Interviewer: The target is a bacterial UPF0033 domain-containing protein: MSTQSLQAPALTLDLKGLLCPMPIVKIAQAIKKVNVGDMVEATATDPGVLADIPAWARTSGNEVVTLERQDKLIRFVVRRLK

The starting antibody Fv, with its heavy chain (HC) and light chain (LC) each numbered sequentially, is: VH: QVQLQESGPGLVKPSETLSLTCTVSGFSEPFNSDHWVRQAPGKGLEWLGVIDYSGSTGYNTPFTSRLTISVDTSKNQFSLKLSSVTAADTAVYYCARLAFDLTIHWGQGTLVTVSS VL: EIVLTQSPDFQSVTPKEKVTITCRASQSVEDDLHWYQQKPDQSPKLLIKHASTLESGIPSRFSGSGSGTDFTLTINSLEAEDAATYYCQQIQAYPYTFGQGTKLEIK

Co-folded model of the target and the binder:
């Protein structure tokens, strides 16, 4: 079971200004660079990520830990599950 | 096996608006964006801008006041309008699609000449 | 804006020889660099994506390498049909930009 609630992300990405598909491409690339169980954090500004990140996580078999928007800034955290 | 084809007038008068449409056909993966690129005769490639499926756009800085890119998802089309054209806007115009696997699919290009 | 500078501008090459074209970015583009071949009156043809990944259907004599600011396209044994202009493109940041091009001719 996970003690991961206090875990720092293994990678942090700045995806501000990027439009589809680039935020999702960058997350997919970053997930391959971390261990299973590790988290990748990112910030973005394309509102498309609000739909695309959960869709990508679902089809790739990974977990969306956090997905939140404040004004134009979107912060999300995904965990590699496989 | 996605295919892109540009269409529109090949001749535009100075000060008027250049208008092009790109029609997309064939199977396309999710998570893509559509781009316009041009090439003046004998010159290199110049990126004009992008639109994604949500309608969000980004324009190259010299064009922010003159360029509009739009999408019509019901027709599988996206469009370019460039206002107040001059002879410097004479070029072959390409539409392109950037796919999730980073492949870029290019149209065949259409020459637009700006002349009286 | 990220400027890409290619070298050389022109090269005249004997068939079967190795050709190297470089692209230098004014700031890091990580691996977000593509290579294209363009023949007269044709659209650009993607050769290498993401610095080093060979596009499907492209002959294995083409390869790409580099990361960050310095990138190389290599043609290991030049064929006659490889006479063309070659461009690098960065897709790290808007505006996307292209190198000025490298024209290869066959001796």
């Amino acid at each position: 079971m996970s003690t991961q609630s206090l875990q720092a992300p293994a990678l942090t990405l700045d995806l501000k200004g990027l439009l589809c598909p680039m935020p999702i491409v960058k997350i997919a690339q970053a997930i391959k660079k971390v261990n299973v169980g590790d988290m990748v954090e990112a910030t973005a500004t394309d509102p498309g990520v609000l739909a695309d990140i959960p869709a990508w996580a679902r089809t790739s078999g990974n977990e969306v830990v956090t997905l939140e928007r404040q004004d134009k800034l979107i912060r999300f955290v995904v965990r590699r599950l496989k | 096996q996605v295919q892109l084809q540009e269409s529109g007038p090949g001749l535009v008068k100075p000060s008027e608006t250049l208008s092009l449409t790109c029609t997309v056909s064939g199977f396309s993966e999710p998570f893509n964006s559509d781009h316009w690129v041009r090439q003046a005769p004998g010159k290199g490639l110049e990126w004009l801008g992008v639109i994604d499926y949500s309608g969000s756009t980004g324009y190259n800085t010299p064009f922010t006041s003159r360029l509009t890119i739009s999408v019509d998802t019901s027709k599988n089309q996206f469009s370019l309008k460039l206002s107040s054209v001059t002879a410097a806007d004479t070029a072959v115009y390409y539409c392109a699609r950037l796919a999730f696997d980073l492949t870029i699919h290019w149209g065949q290009g259409t020459l637009v000449t700006v002349s009286s | 804006e990220i400027v890409l500078t290619q070298s050389p501008d022109f090269q005249s090459v004997t068939p079967k020889e190795k050709v190297t074209i470089t692209c230098r970015a004014s700031q890091s583009v990580e691996d977000d660099l593509h290579w294209y071949q363009q023949k007269p009156d044709q659209s650009p043809k993607l050769l290498i994506k993401h610095a080093s990944t060979l596009e499907s259907g492209i002959p294995s004599r083409f390869s790409g390498s580099g990361s960050g600011t310095d990138f190389t396209l290599t043609i290991n044994s030049l064929e006659a049909e490889d006479a063309a202009t070659y461009y690098c493109q960065q897709i790290q940041a808007y505006p996307y930009t292209f190198g000025q091009g490298t024209k290869l001719e066959i001796k």

Designer: Every structure and effect here is a computed prediction, unconfirmed by experiment.

Interviewer: HC S33 hydrogen-bonds to the backbone of target C20. Does HC S33W make a stronger binder, a weaker one, or no difference?

Designer: A far weaker one, by prediction. No reliable binding pose emerges, probably because tryptophan is too bulky to sit so near the target's backbone.

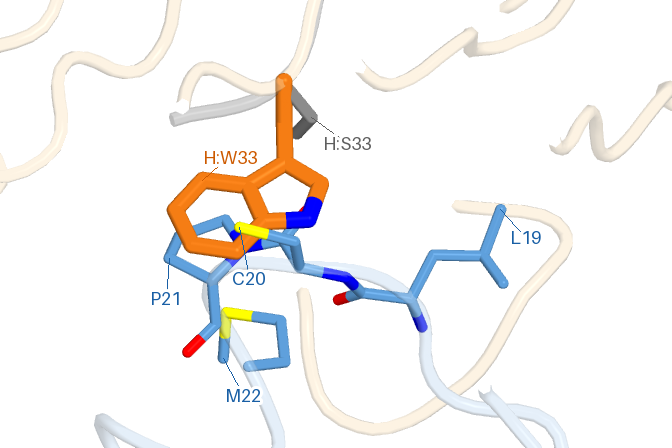
HC S33W is overlaid on the earlier pose near target L19, C20, P21 and M22, with the old side chain gray, the new one orange and target residues blue. In every panel, a dashed line is a polar contact in that particular model; the text goes by what most predictions agree on, which may be fewer bonds.

Interviewer: HC Y53 rests against target C20 and D52, hydrogen-bonding to the latter, while HC F100 lies on target I24 and V25. My colleague thinks HC Y53I/F100Y binds more poorly. Is that true?

Designer: Yes, predicted binding is much poorer, and the pose is uncertain. Isoleucine cannot make that hydrogen bond, and tyrosine may push a hydroxyl into a greasy patch, but either mutation could be responsible.

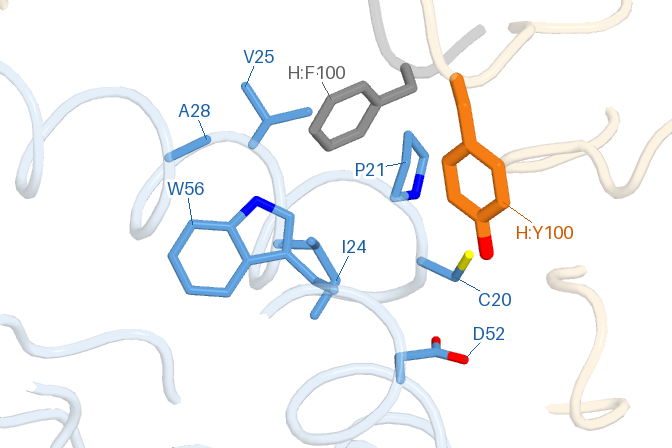
HC F100Y is overlaid on the earlier pose near target I24, V25, A28 and W56.

Interviewer: HC L102 nestles against target M22 and V25. Tell me whether HC L102W affects binding.

Designer: It seems to: modelled binding weakens sharply, with no dependable pose. Leucine likely fits this helical surface too snugly to leave room for an indole ring.

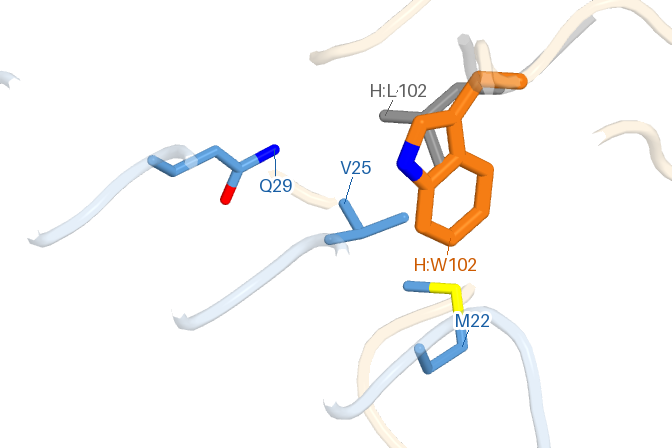
HC L102W is overlaid on the earlier pose beside target M22, V25 and Q29.

Interviewer: HC N32 only grazes target C20 and P21. Does HC N32Y make the binder stickier?

Designer: Yes, it is predicted to be far stickier, and it becomes the running best. Tyrosine grazes the same residues, so contacts don't explain the gain. Perhaps the ring steadies CDR-H1.

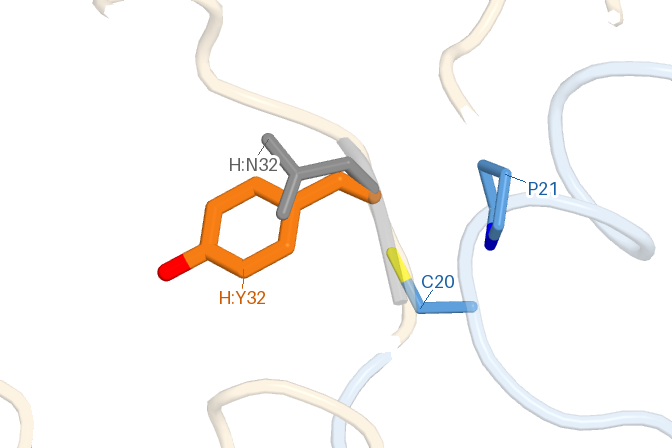
HC N32Y is shown beside target C20 and P21.

Interviewer: HC S54 brushes target D46 and G48. Where does HC S54A belong: stronger, weaker or unchanged?

Designer: Predicted binding is essentially unchanged, so serine stays. Alanine makes no lasting target contact, which suggests the hydroxyl contributes little in this design.

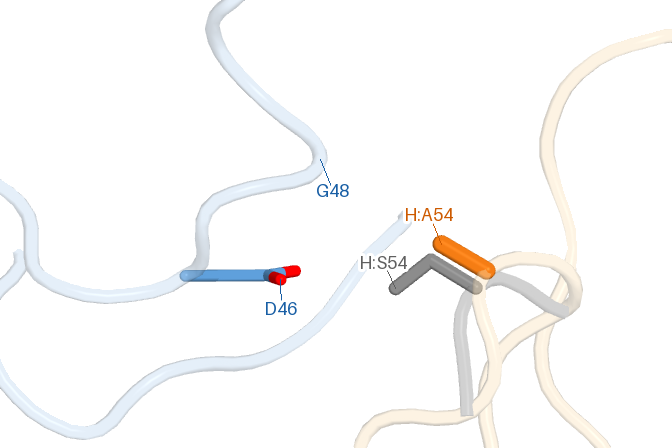
HC S54A is shown with target D46 and G48.

Interviewer: HC S54Q/LC I91V changes that same serine, plus an isoleucine lightly touching target M22. Is my colleague justified in expecting poorer binding than the running best?

Designer: Yes, computed binding is far poorer. Glutamine hydrogen-bonds to target D52, and valine still skims target M22. The longer glutamine might strain CDR-H2, or valine might loosen the binder's own packing; their effects can't be separated.

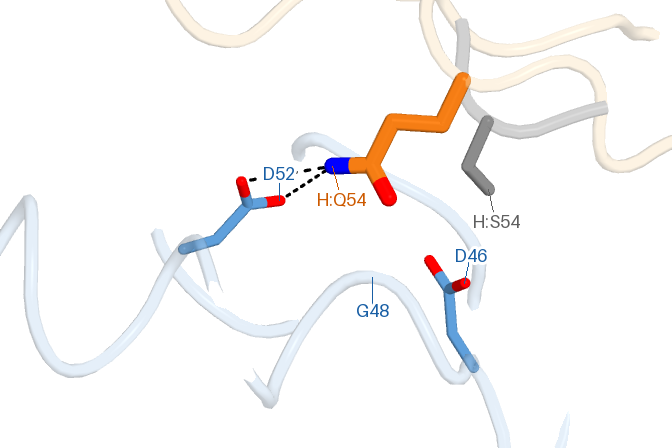
HC S54Q is shown with target D46, G48 and D52.

Interviewer: Does HC S33F, replacing the serine bonded to the backbone of target C20, affect binding?

Designer: It seems to: predicted binding falls steeply, and no trustworthy pose remains. Both phenylalanine and tryptophan fail here, which points to a lack of space.

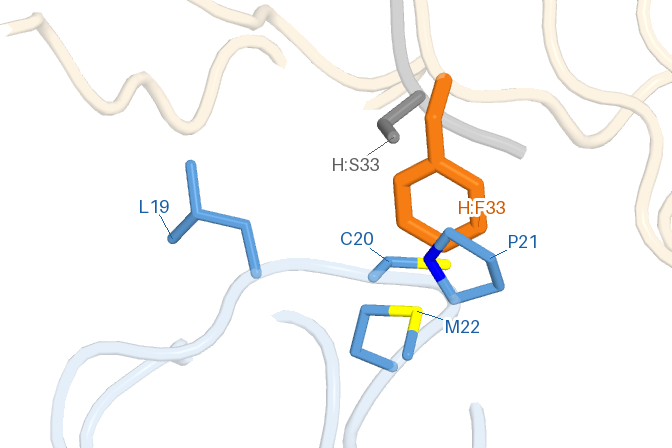
HC S33F is overlaid on the earlier pose near target L19, C20, P21 and M22.

Interviewer: HC Y53T removes the ring lying against target C20 and D52, along with its hydrogen bond. Is the binder stickier?

Designer: Yes, stickier in the prediction, and the mutation joins HC N32Y in the running best. Threonine hardly reaches those residues, and HC S33 loses its backbone bond. However, HC F31 now meets target I24, and HC S54 hydrogen-bonds to target D46. A smaller residue may let its neighbors settle closer, though the earlier design containing isoleucine here shows no such benefit.

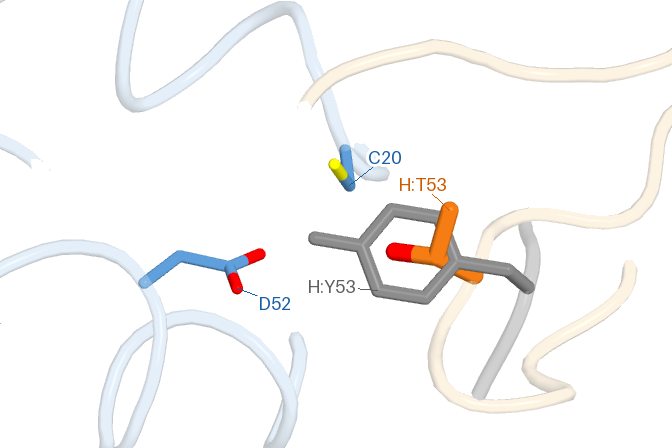
HC Y53T is shown with target C20 and D52.

Interviewer: HC Y32N restores asparagine where tyrosine skims target C20 and P21. Stronger, weaker or no change?

Designer: Weaker, as modelled, so tyrosine stays. Asparagine makes the same faint contacts and HC S33 regains its bond, but HC F31 loses touch with target I24. Tyrosine plausibly helps by shaping the loop.

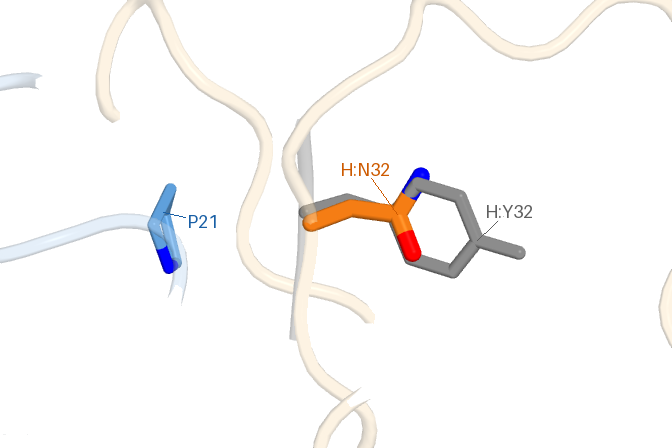
HC Y32N is shown beside target P21.

Interviewer: HC Y32F/LC D32S alters that tyrosine and an aspartate salt-bridged to target K26. My colleague suspects weaker binding. Do you agree?

Designer: Yes, it is predicted to be much weaker, and the pose shifts. Phenylalanine just brushes target P21, while serine offers target K26 only a hydrogen bond. Losing the charge pair is a plausible cause, but the missing tyrosine hydroxyl could matter too.

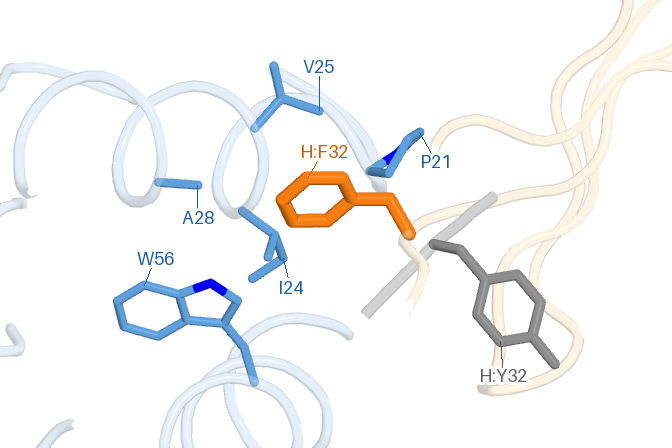
HC Y32F is shown with the old binder overlaid on the new pose, near target P21, I24, V25, A28 and W56.

Interviewer: HC S56 sits against target L19 and hydrogen-bonds to target D46. Tell me whether HC S56F matters.

Designer: It seems to: predicted binding weakens. Phenylalanine leans on target P47 instead, and both HC positions 54 and 56 lose their bonds to target D46. The new nonpolar contact apparently cannot make up for taking those partners from the carboxylate.

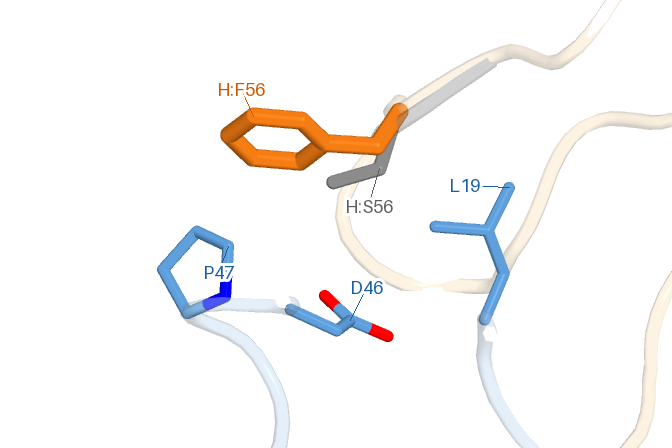
HC S56F is shown with target L19, D46 and P47.

Interviewer: LC Y94 covers target L18 and L19 and hydrogen-bonds to the latter's backbone. Does LC Y94N make the binder stickier?

Designer: No, it is expected to be about equally sticky, and the running best stands. Asparagine has no stable target contact and HC S56 leaves target L19, but LC I91 closes onto target M22, which may compensate.

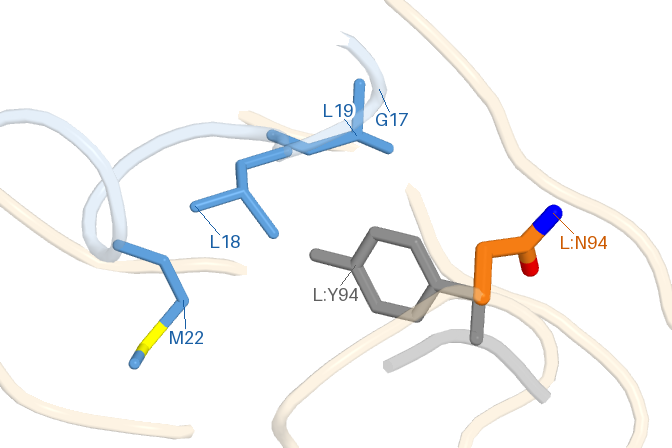
LC Y94N is shown with target G17, L18, L19 and M22.

Interviewer: LC Y94K replaces the same tyrosine over those leucines. Would you class it as stronger, weaker or unchanged?

Designer: Weaker, by prediction. Lysine lies along target L19 and bonds to the backbone of target G17. HC S33 regains its bond, LC I91 again meets target M22, and HC S56 again leaves target L19. These contacts don't explain the drop. Since asparagine is tolerated, the cost may lie in partly burying a charge.

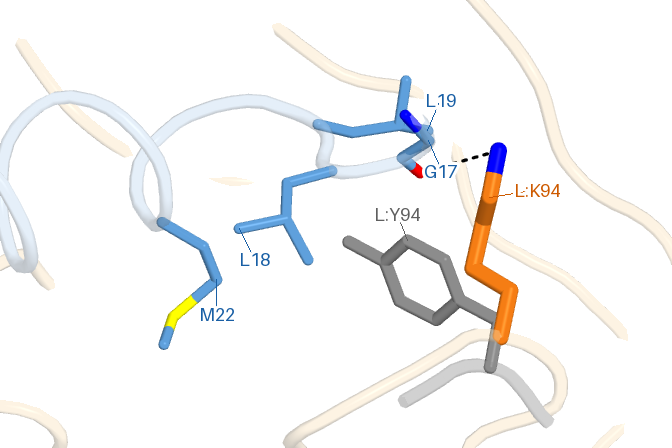
LC Y94K is shown with target G17, L18, L19 and M22.

Interviewer: HC G58 scarcely reaches target L19, and LC E55 has no consistent target contact. My colleague expects HC G58K/LC E55L to bind more poorly. Does it?

Designer: No, it is predicted to bind more strongly, and both mutations enter the running best. Lysine rests on target L19, while leucine makes no lasting target contact. HC F31 loses target I24, and HC L98 loses target P21. Lysine's long hydrocarbon stem may suit the target leucine, but neither mutation can be credited alone.

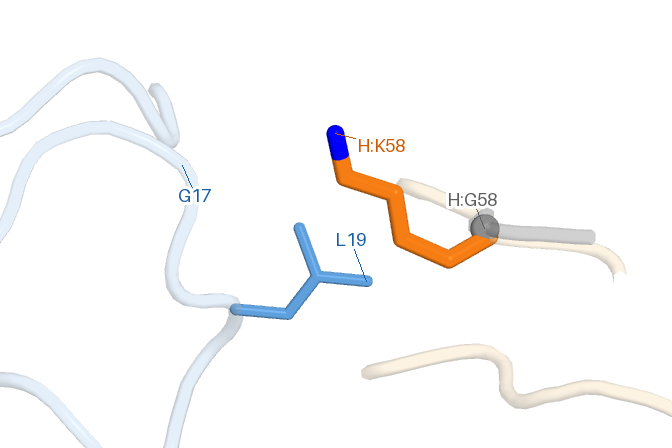
HC G58K is shown with target G17 and L19.

Interviewer: HC D52 presses against target L19 and C20, bonds to the latter's backbone, and sits near the like-charged target D46. HC A99 grazes target P21. Does HC D52S/A99L affect binding?

Designer: It doesn't appear to in the prediction, so neither mutation is kept. Serine retains only the contact with target L19, and leucine finds no steady partner on the target. Relief of charge repulsion may offset the lost contacts, though the pairing obscures each effect.

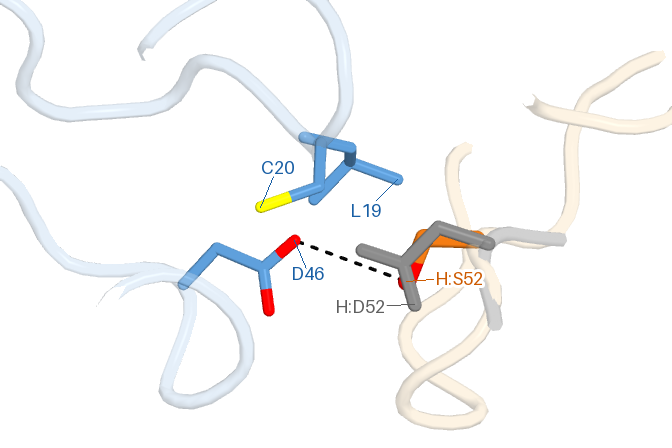
HC D52S is shown with target L19, C20 and D46.

Interviewer: Which design ranks highest overall?

Designer: The one carrying HC N32Y/Y53T/G58K and LC E55L. It has a confidently modelled interface and is predicted to bind far better than the start. Its sequence is: VH: QVQLQESGPGLVKPSETLSLTCTVSGFSEPFYSDHWVRQAPGKGLEWLGVIDTSGSTKYNTPFTSRLTISVDTSKNQFSLKLSSVTAADTAVYYCARLAFDLTIHWGQGTLVTVSS VL: EIVLTQSPDFQSVTPKEKVTITCRASQSVEDDLHWYQQKPDQSPKLLIKHASTLLSGIPSRFSGSGSGTDFTLTINSLEAEDAATYYCQQIQAYPYTFGQGTKLEIK

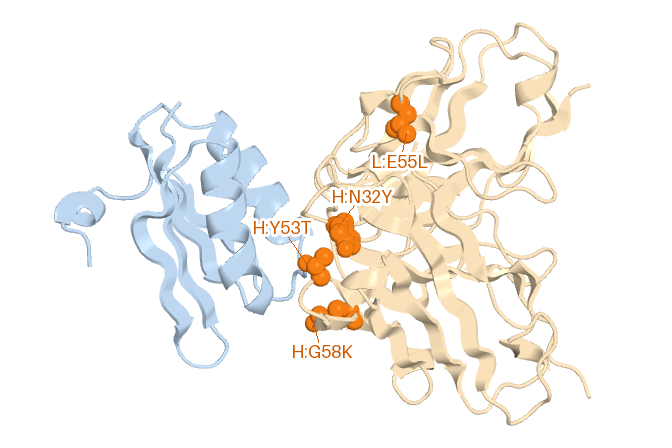
The whole final complex shows the target in pale blue, the binder in pale orange and the side chains that differ from the start as orange spheres.

Interviewer: What does this target want from a binder?

Designer: The predictions favor hydrophobic side chains against its helices: HC F100 on target I24, V25, A28 and W56, HC L102 on target M22 and V25, and HC F31 on target D52, A55 and W56. Polar partners complete the fit. LC E30 and D32 pair with target K26, LC H50 bonds to target Q29, and the small hydroxyl side chains of HC S54 and S56 bond to target D46.

They also favor tyrosine at HC 32 and threonine at HC 53, probably for indirect reasons, and lysine at HC 58 against target L19, together with leucine at LC 55. HC D52 and LC Y94 touch that same target loop, yet both appear replaceable.

They argue against bulky aromatics at HC 33 or 56, tryptophan at HC 102 and lysine at LC 94. Paired mutations suggest, less certainly, avoiding a hydroxyl on HC F100, a longer side chain at HC 54, or the loss of a salt bridge to target K26.